# Shaping a minibinder against 7,8-dihydroneopterin aldolase

The binder covers a patch of 7,8-dihydroneopterin aldolase, from Bacillota, where a short helix meets neighbouring loops and strands. This surface mixes nonpolar side chains with acidic residues and exposed backbone groups. The binder is a 63-residue miniprotein that faces it mainly with its second and third helices.

Target sequence: MDKIYFNGMSFYGYHGVFGAEAELGQRFYVDLELSLDLSRAGASDDLHDTVNYADIFTCVQKIVEGERFHLVEKLTAVIAERLLEQFPLHEVKAKVTKPNPPINGHYESVAIEMIRRREDFAS

Starting binder sequence: GENMTDEELFAELRRAGMSPGEQRFAREQLAKAEAEKDPEKRRELRERVHQVALREARKLLAQ

Folding the sequences together gives this model.
Amino acid sequence: MDKIYFNGMSFYGYHGVFGAEAELGQRFYVDLELSLDLSRAGASDDLHDTVNYADIFTCVQKIVEGERFHLVEKLTAVIAERLLEQFPLHEVKAKVTKPNPPINGHYESVAIEMIRRREDFAS
Amino acid sequence: GENMTDEELFAELRRAGMSPGEQRFAREQLAKAEAEKDPEKRRELRERVHQVALREARKLLAQ
């Protein structure tokens, strides 16, 4: 299946269980792999045959900057699920990264990656 | 408030039993504050990190 990638998006958010994270915030990085059929857009050269990249960015931005969760796992799940809900995607792979402090050199970050598919929304 | 050095801050955080991960978060915040080029903003950011971290330490001691 064809893919659209968003690499290295970053946003300032207030997610975390530690009270200082909720008060001081930190920068979170988001990478996306969006699965959809792009053959029609590739043939037509028509913007209506693909997804609007700015709308994808804004959707993620509103979640990371405007909402607060305790777990990165929850944040990651919400991002993937909201994108499937709002856009005609078959699958979303979302990866959220909390960067490591620069003092420690030996490990740079912690990241959570989740996959959500259209069929996950079947009732 | 009292003027506290970063070393004194982390001594207090350790004494309160703050986890290494929580202490690392405070170090990241101080490193970010040091990168601020405006001296007044840098001072305000540093003071806020100390204030918030000490509040978290006091919560741990109260448990």

Every structure and outcome here reflects how a prediction model sees the interface, and none is a laboratory measurement. Each variant makes one or more swaps in the best design so far and is compared with it.

## 1. Positions 29 and 56

What happens on changing binder glutamine 29 to tyrosine and glutamate 56 to glycine?

Result: The variant scores below the starting design, which stays. Binder Gln29 had touched target Leu24 and hydrogen-bonded to the target's Gly25 backbone, while binder Glu56 lay against target Phe18, Gly19 and Ala20. The model cannot place the variant reliably, and neither swap can be singled out.

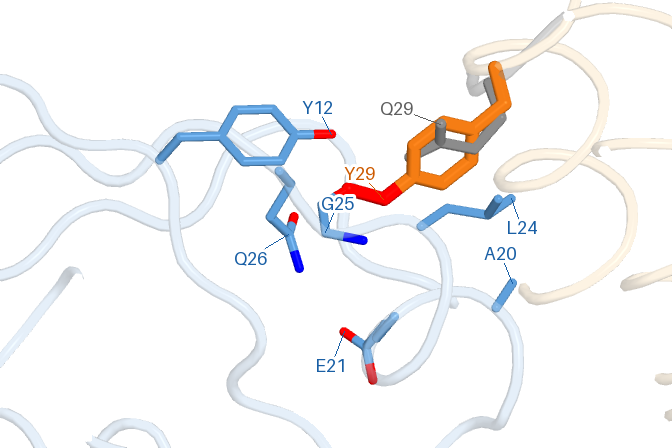
Glutamine 29 to tyrosine, with the old side chain gray, the new one orange and target residues, including Leu24 and Gly25, blue. The close-ups each come from a single predicted structure, whose polar contacts are dashed; the discussion ignores those that don't recur across predictions.

## 2. Positions 25 and 29

How do phenylalanine 25 to tyrosine and glutamine 29 to histidine fare in the second helix?

Result: The model finds this variant more likely to bind, and both swaps carry forward. Binder Tyr25 keeps the ring against target Phe18, Ala20, Glu21 and Leu24, trades target Gln26 for Pro102, and adds a hydrogen bond to the target's Gly25 backbone. Binder His29 preserves glutamine's contacts.

Binder Gly21, Arg24 and Glu28 gain hydrogen bonds to target Asn104, Pro101 and Asn100 respectively, while binder Lys32 loses its bond to target Tyr12. The tyrosine hydroxyl may help seat the helix, though neither swap is tested alone.

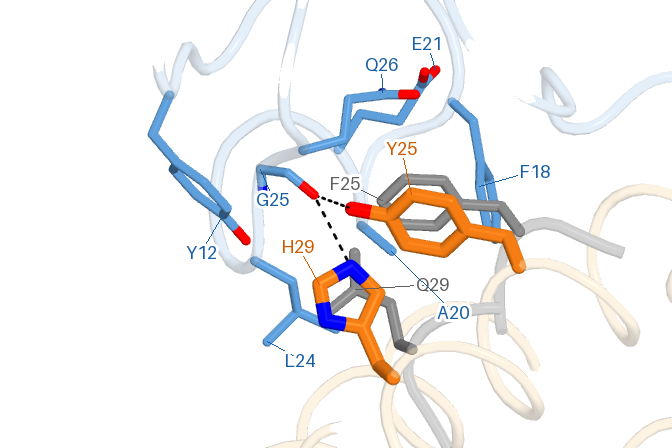
Phenylalanine 25 to tyrosine and glutamine 29 to histidine, beside target Phe18, Leu24 and Gly25.

## 3. Positions 22 and 52

What comes of glutamate 22 to leucine with valine 52 to alanine?

Result: Binding is predicted to be less likely, so both are dropped. Binder Leu22 retains target Phe18 and reaches Pro102, but the smaller binder Ala52 loses target Ala20. Binder Met18 and Tyr25 also leave target Phe18. The lost packing may outweigh new hydrogen bonds to the target backbone at Gly19 and Ala20.

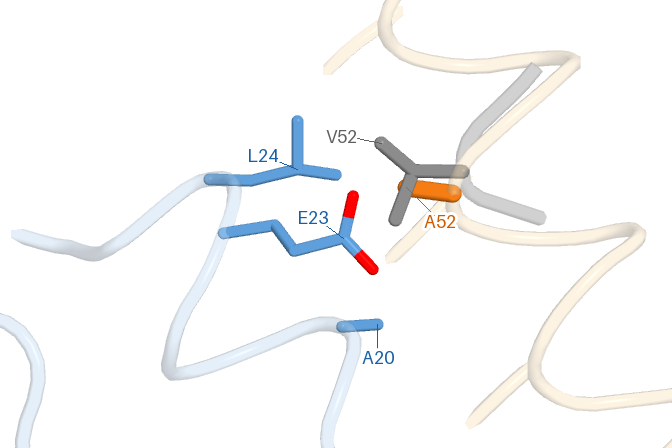
Valine 52 to alanine, with target Ala20, Glu23 and Leu24.

## 4. Positions 22 and 29

What about glutamate 22 to phenylalanine and histidine 29 to tyrosine?

Result: This pair scores far below the best design so far and is discarded. Binder Glu22 had rested on target Phe18, and binder His29 had engaged target Leu24 and Gly25. Larger rings may crowd these sites, but the model offers no dependable arrangement to inspect.

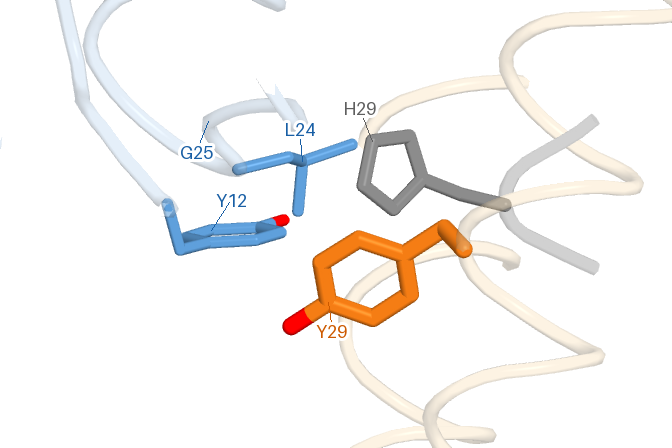
Histidine 29 to tyrosine, near target Tyr12, Leu24 and Gly25.

## 5. Position 21

What does adding a side chain do, in glycine 21 to leucine?

Result: By the model, the variant is less likely to bind, and glycine stays. The leucine touches target Phe18, Pro102, Ile103 and Asn104, but glycine's backbone hydrogen bond to that asparagine disappears. Binder Met18, Pro20 and Arg24 lose contacts too, suggesting that the added bulk displaces its neighbours.

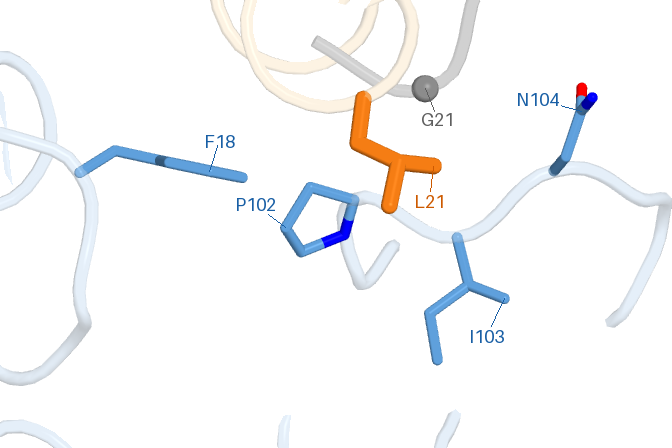
Glycine 21 to leucine, with target Phe18, Pro102, Ile103 and Asn104.

## 6. Positions 21 and 25

How does the model judge glycine 21 to glutamate with tyrosine 25 to phenylalanine?

Result: It scores them below the best design so far, and neither is kept. Binder Glu21 touches target Phe18 instead of bonding to target Asn104. Binder Phe25, lacking the hydroxyl, loses the bond to target Gly25 and also leaves target Pro102. Either swap could be responsible.

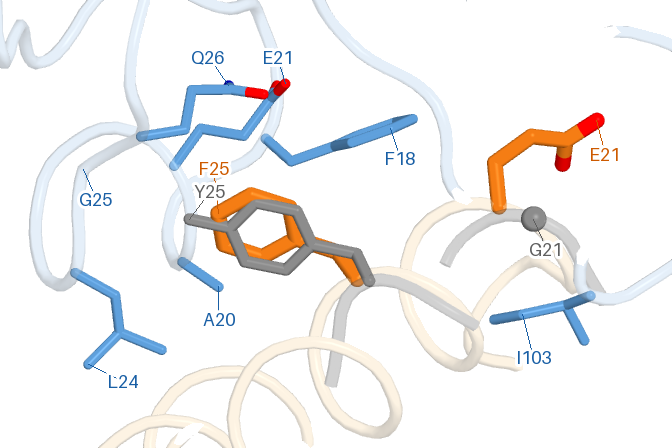
Tyrosine 25 to phenylalanine and glycine 21 to glutamate, near target Phe18, Leu24 and Gly25.

## 7. Position 22

What is the effect of glutamate 22 to isoleucine alone?

Result: Predicted binding becomes far less likely, so glutamate remains. It had lain against target Phe18, whereas the variant has no reliable placement. Isoleucine branches close to the backbone and may fit poorly where a flexible, polar-tipped chain sits comfortably.

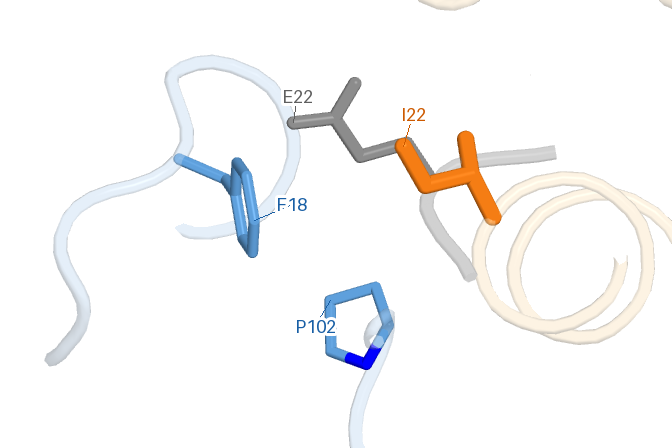
Glutamate 22 to isoleucine, beside target Phe18 and Pro102.

## 8. Positions 26 and 55

Where do alanine 26 to leucine and arginine 55 to lysine lead?

Result: The variant scores above the best design so far and replaces it. Binder Leu26 reaches target Phe18, where alanine made no lasting contact, and binder Lys55 preserves the salt bridge to target Glu23. Binder Glu56 gains a hydrogen bond to the target's Ala20 backbone and no longer sits near the like charge of target Glu23. Closer packing and less repulsion may both contribute, but the swaps cannot be separated.

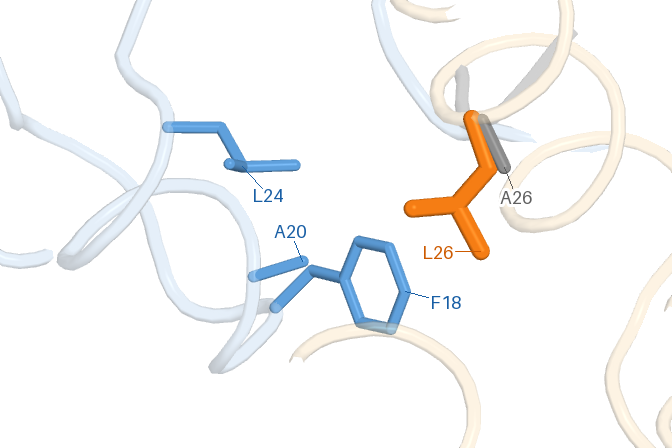
Alanine 26 to leucine, with target Phe18, Ala20 and Leu24.

## 9. Position 48

How does arginine 48 to phenylalanine fare in the third helix?

Result: The model considers binding less likely, and the swap is dropped. The ring still meets target Leu24 but cannot reproduce arginine's hydrogen bond to the target's Glu23 backbone. Removing a positive charge beside that acidic residue probably costs something too.

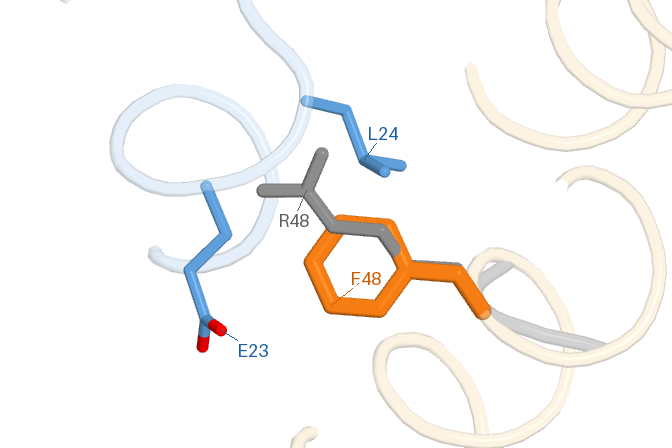
Arginine 48 to phenylalanine, beside target Glu23 and Leu24.

## 10. Position 48

And arginine 48 to tyrosine?

Result: This also scores below the best design so far, so arginine stays. Tyrosine touches target Leu24 and hydrogen-bonds to target Glu23, although no longer to its backbone. A hydrogen bond alone seems insufficient, which points to arginine's charge or flexible reach.

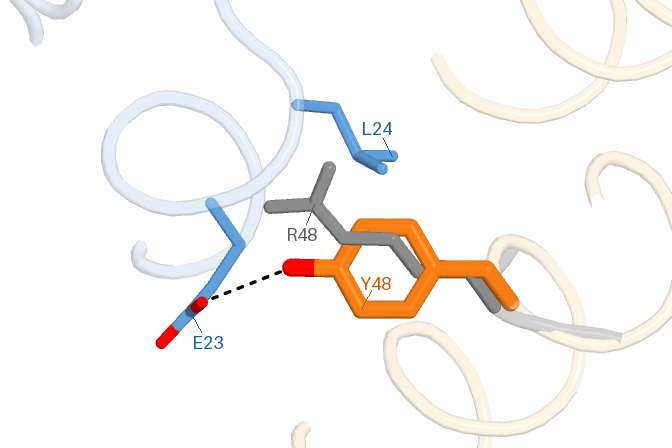
Arginine 48 to tyrosine, beside target Glu23 and Leu24.

## 11. Positions 25 and 48

What follows from tyrosine 25 to asparagine with arginine 48 to asparagine?

Result: The variant is far less likely to bind, by the model, and is set aside. Binder Tyr25 had spanned the target's short helix and Pro102, while binder Arg48 reached target Glu23 and Leu24. Asparagine is plausibly too short for either role, though no trustworthy complex emerges to show this.

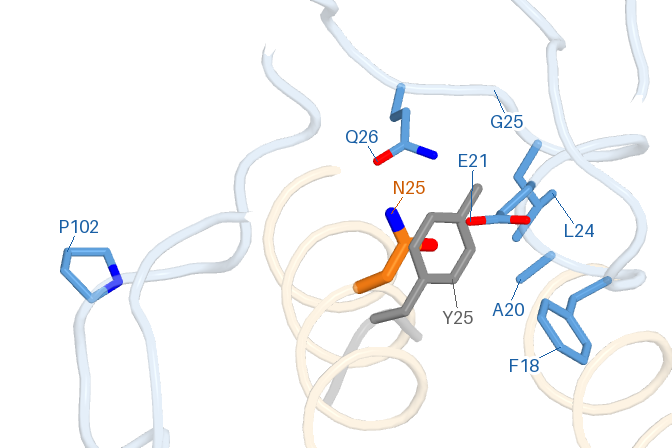
Tyrosine 25 to asparagine, among target Phe18, Leu24, Gly25 and Pro102.

## 12. Position 22

What does glutamate 22 to glutamine do?

Result: The variant scores level with the best design so far, which keeps glutamate. Glutamine has nearly the same shape and rests on target Phe18 just as glutamate does. The negative charge therefore appears dispensable here.

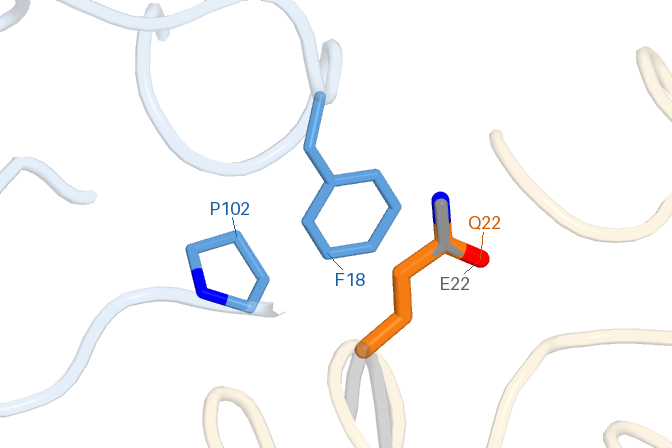
Glutamate 22 to glutamine, near target Phe18 and Pro102.

## 13. Position 59

How does lysine 59 to leucine turn out?

Result: Modelled binding is less likely, and lysine is retained. It only grazes target Gly19, and leucine makes no stable contact. Binder Tyr25 loses target Gln26, and binder Arg48 loses its bond to the target's Glu23 backbone, but the local contacts do not explain why.

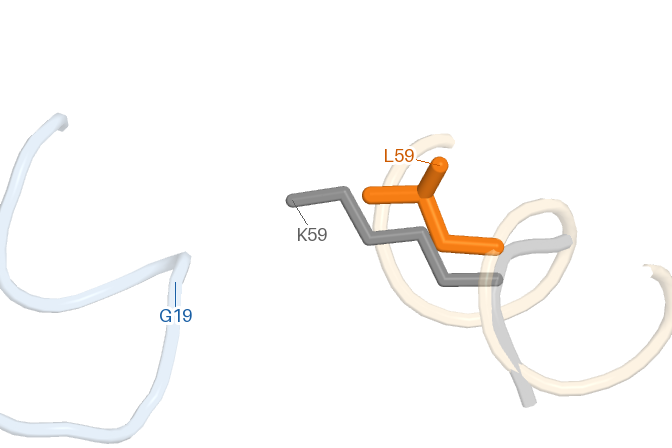
Lysine 59 to leucine, with target Gly19.

## 14. Positions 26 and 56

What happens with leucine 26 to isoleucine and glutamate 56 to leucine?

Result: The pair scores far below the best design so far and goes no further. Binder Ile26 leaves target Phe18 and only brushes Ala20 and Leu24. Binder Leu56 keeps glutamate's packing, but its side chain cannot hydrogen-bond to the target's Ala20 backbone. Binder Met18, Gly21 and Tyr25 also lose contacts, suggesting a wider shift.

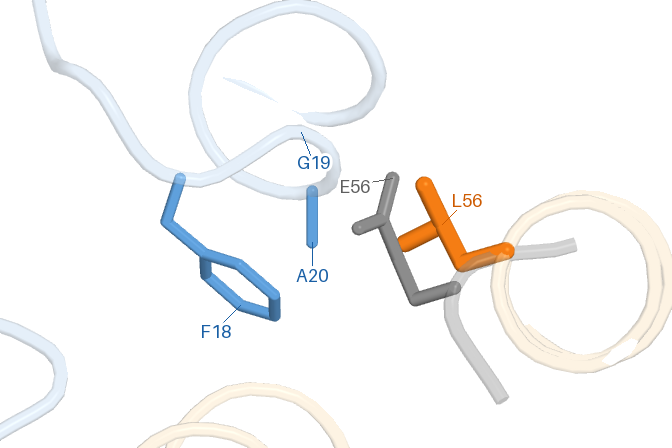
Glutamate 56 to leucine, beside target Phe18, Gly19 and Ala20.

## 15. Positions 26 and 56

What about leucine 26 to tyrosine and glutamate 56 to methionine?

Result: The model makes binding far less likely, and both are rejected. Binder Tyr26 lies on target Ala20 and Leu24, while binder Met56 touches target Gly19 and Ala20 without the hydrogen bond. Both positions lose target Phe18, as do binder Met18, Glu22 and Tyr25. Uncovering that ring is a likely cause.

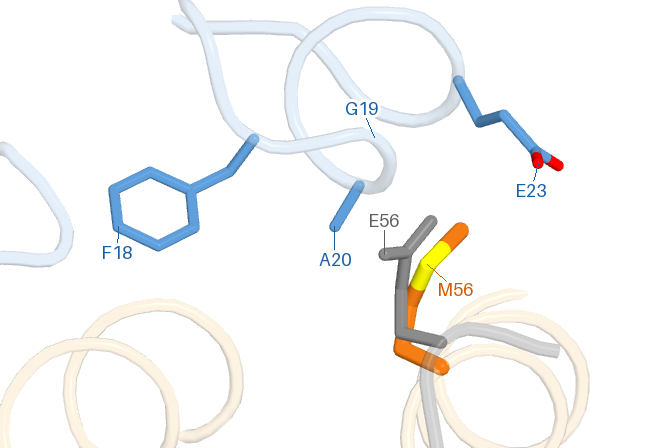
Glutamate 56 to methionine, with target Phe18, Gly19, Ala20 and Glu23.

## 16. Positions 21 and 52

How do glycine 21 to histidine and valine 52 to methionine fare together?

Result: They score far below the best design so far, which stands. Binder His21 loses the bond to target Asn104 and merely skims target Lys98, Pro101 and Ile103. Binder Met52 loses target Ala20. Binder Arg24, Tyr25 and Glu28 shed contacts with the target loop around Pro101, so extra bulk may be prying the surfaces apart.

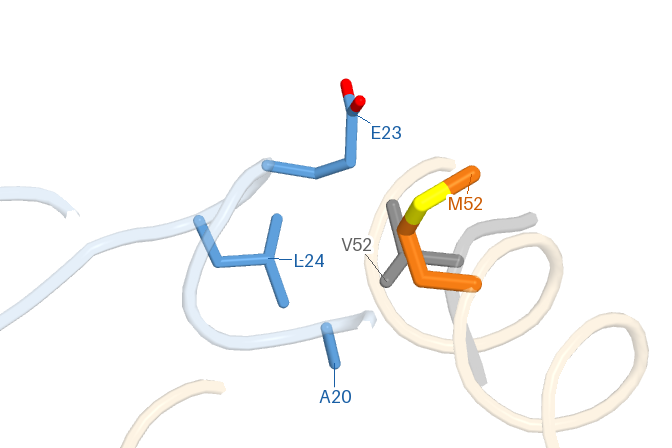
Valine 52 to methionine, near target Ala20, Glu23 and Leu24.

## 17. Position 28

What comes of glutamate 28 to asparagine?

Result: This variant is more likely to bind, by the model, and becomes the best design so far. Like glutamate, binder Asn28 touches and hydrogen-bonds to target Asn100. Binder Arg24 gives up bonds to the target backbone at Pro101 and Ile103, settling against target Asn104 and Tyr107 and bonding to the latter. Binder Gly21 loses its bond to target Asn104. The shorter, neutral side chain may let the helix sit more favorably along this loop.

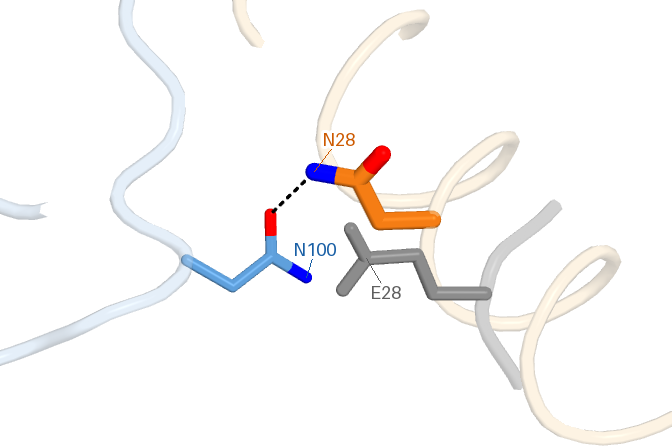
Glutamate 28 to asparagine, beside target Asn100.

## 18. Position 28

What does asparagine 28 to histidine change?

Result: The variant scores below the best design so far, so asparagine stays. Histidine keeps both the packing and the hydrogen bond with target Asn100. However, binder Tyr25 loses that same residue and binder Arg24 leaves target Asn104, perhaps because the ring holds the loop farther away.

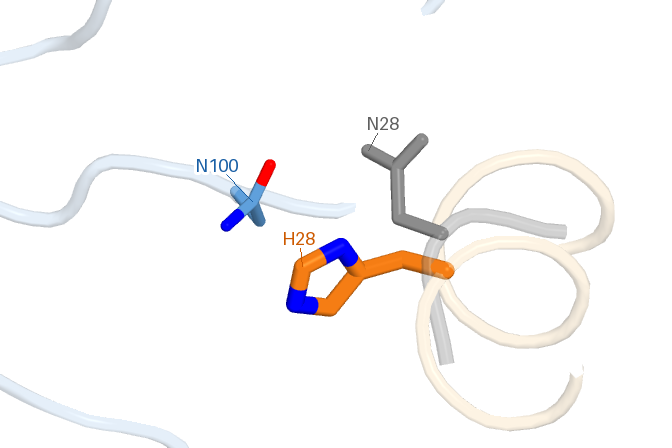
Asparagine 28 to histidine, beside target Asn100.

## 19. Position 24

What is the effect of reversing a charge, with arginine 24 to glutamate?

Result: Binding is less likely in the prediction, and arginine is kept. It lies against target Asn104 and Tyr107, bonding to the target backbone at Gly105 and Tyr107 and to that tyrosine's side chain. Glutamate holds no lasting contact, probably because it is shorter and cannot donate hydrogen bonds as arginine does.

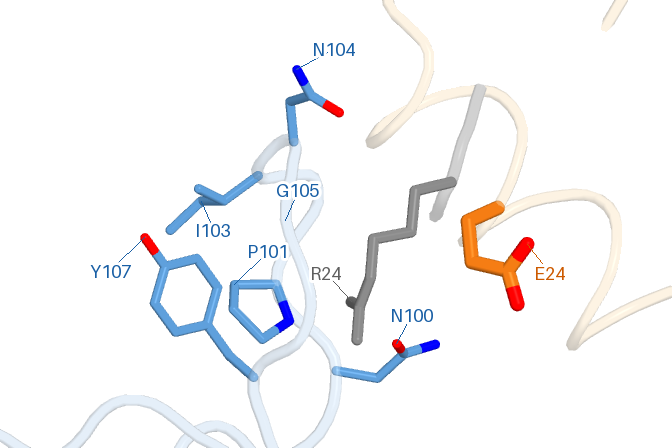
Arginine 24 to glutamate, with target Asn104, Gly105 and Tyr107.

## The resulting design

The best design overall is variant 17, which scores far above the start and has a confidently predicted interface. It carries phenylalanine 25 to tyrosine, alanine 26 to leucine, glutamate 28 to asparagine, glutamine 29 to histidine and arginine 55 to lysine.

Final binder sequence: GENMTDEELFAELRRAGMSPGEQRYLRNHLAKAEAEKDPEKRRELRERVHQVALKEARKLLAQ

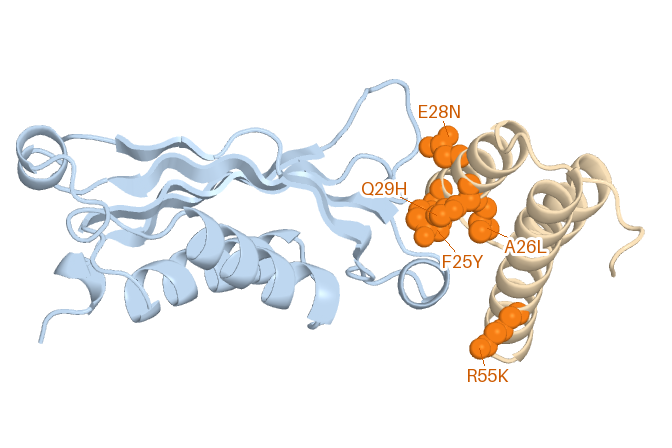
The final complex, with the target pale blue, the binder pale orange and side chains that differ from the start as orange spheres.

## What does this target want from a binder?

The predictions favor keeping target Phe18, Ala20 and Leu24 covered. Binder Tyr25 is central, laying its ring across all of them and bonding to the target's Gly25 backbone. Binder Met18, Leu26, Glu56 and a glutamate or glutamine at 22 surround target Phe18, while binder His29 and a compact Val52 cover target Leu24.

Around that core, the model prefers specific polar partners. Positive binder residues Arg48 and Lys55 form salt bridges with target Glu23 in the final design, and binder Glu56 bonds to the target's Ala20 backbone. The target loop from Asn100 to Tyr107 suits a long hydrogen-bond donor at binder position 24, a short amide at 28 and glycine at 21.

Single swaps in the binder argue against leucine at 21 or 59, isoleucine at 22, glutamate at 24, histidine at 28 and aromatic rings at 48. Paired swaps caution, less conclusively, against tyrosine at 29 and against replacing Tyr25, Leu26, Val52 or Glu56. Overall, the predictions favor side chains that leave their neighbours well seated over those that merely add contacts of their own.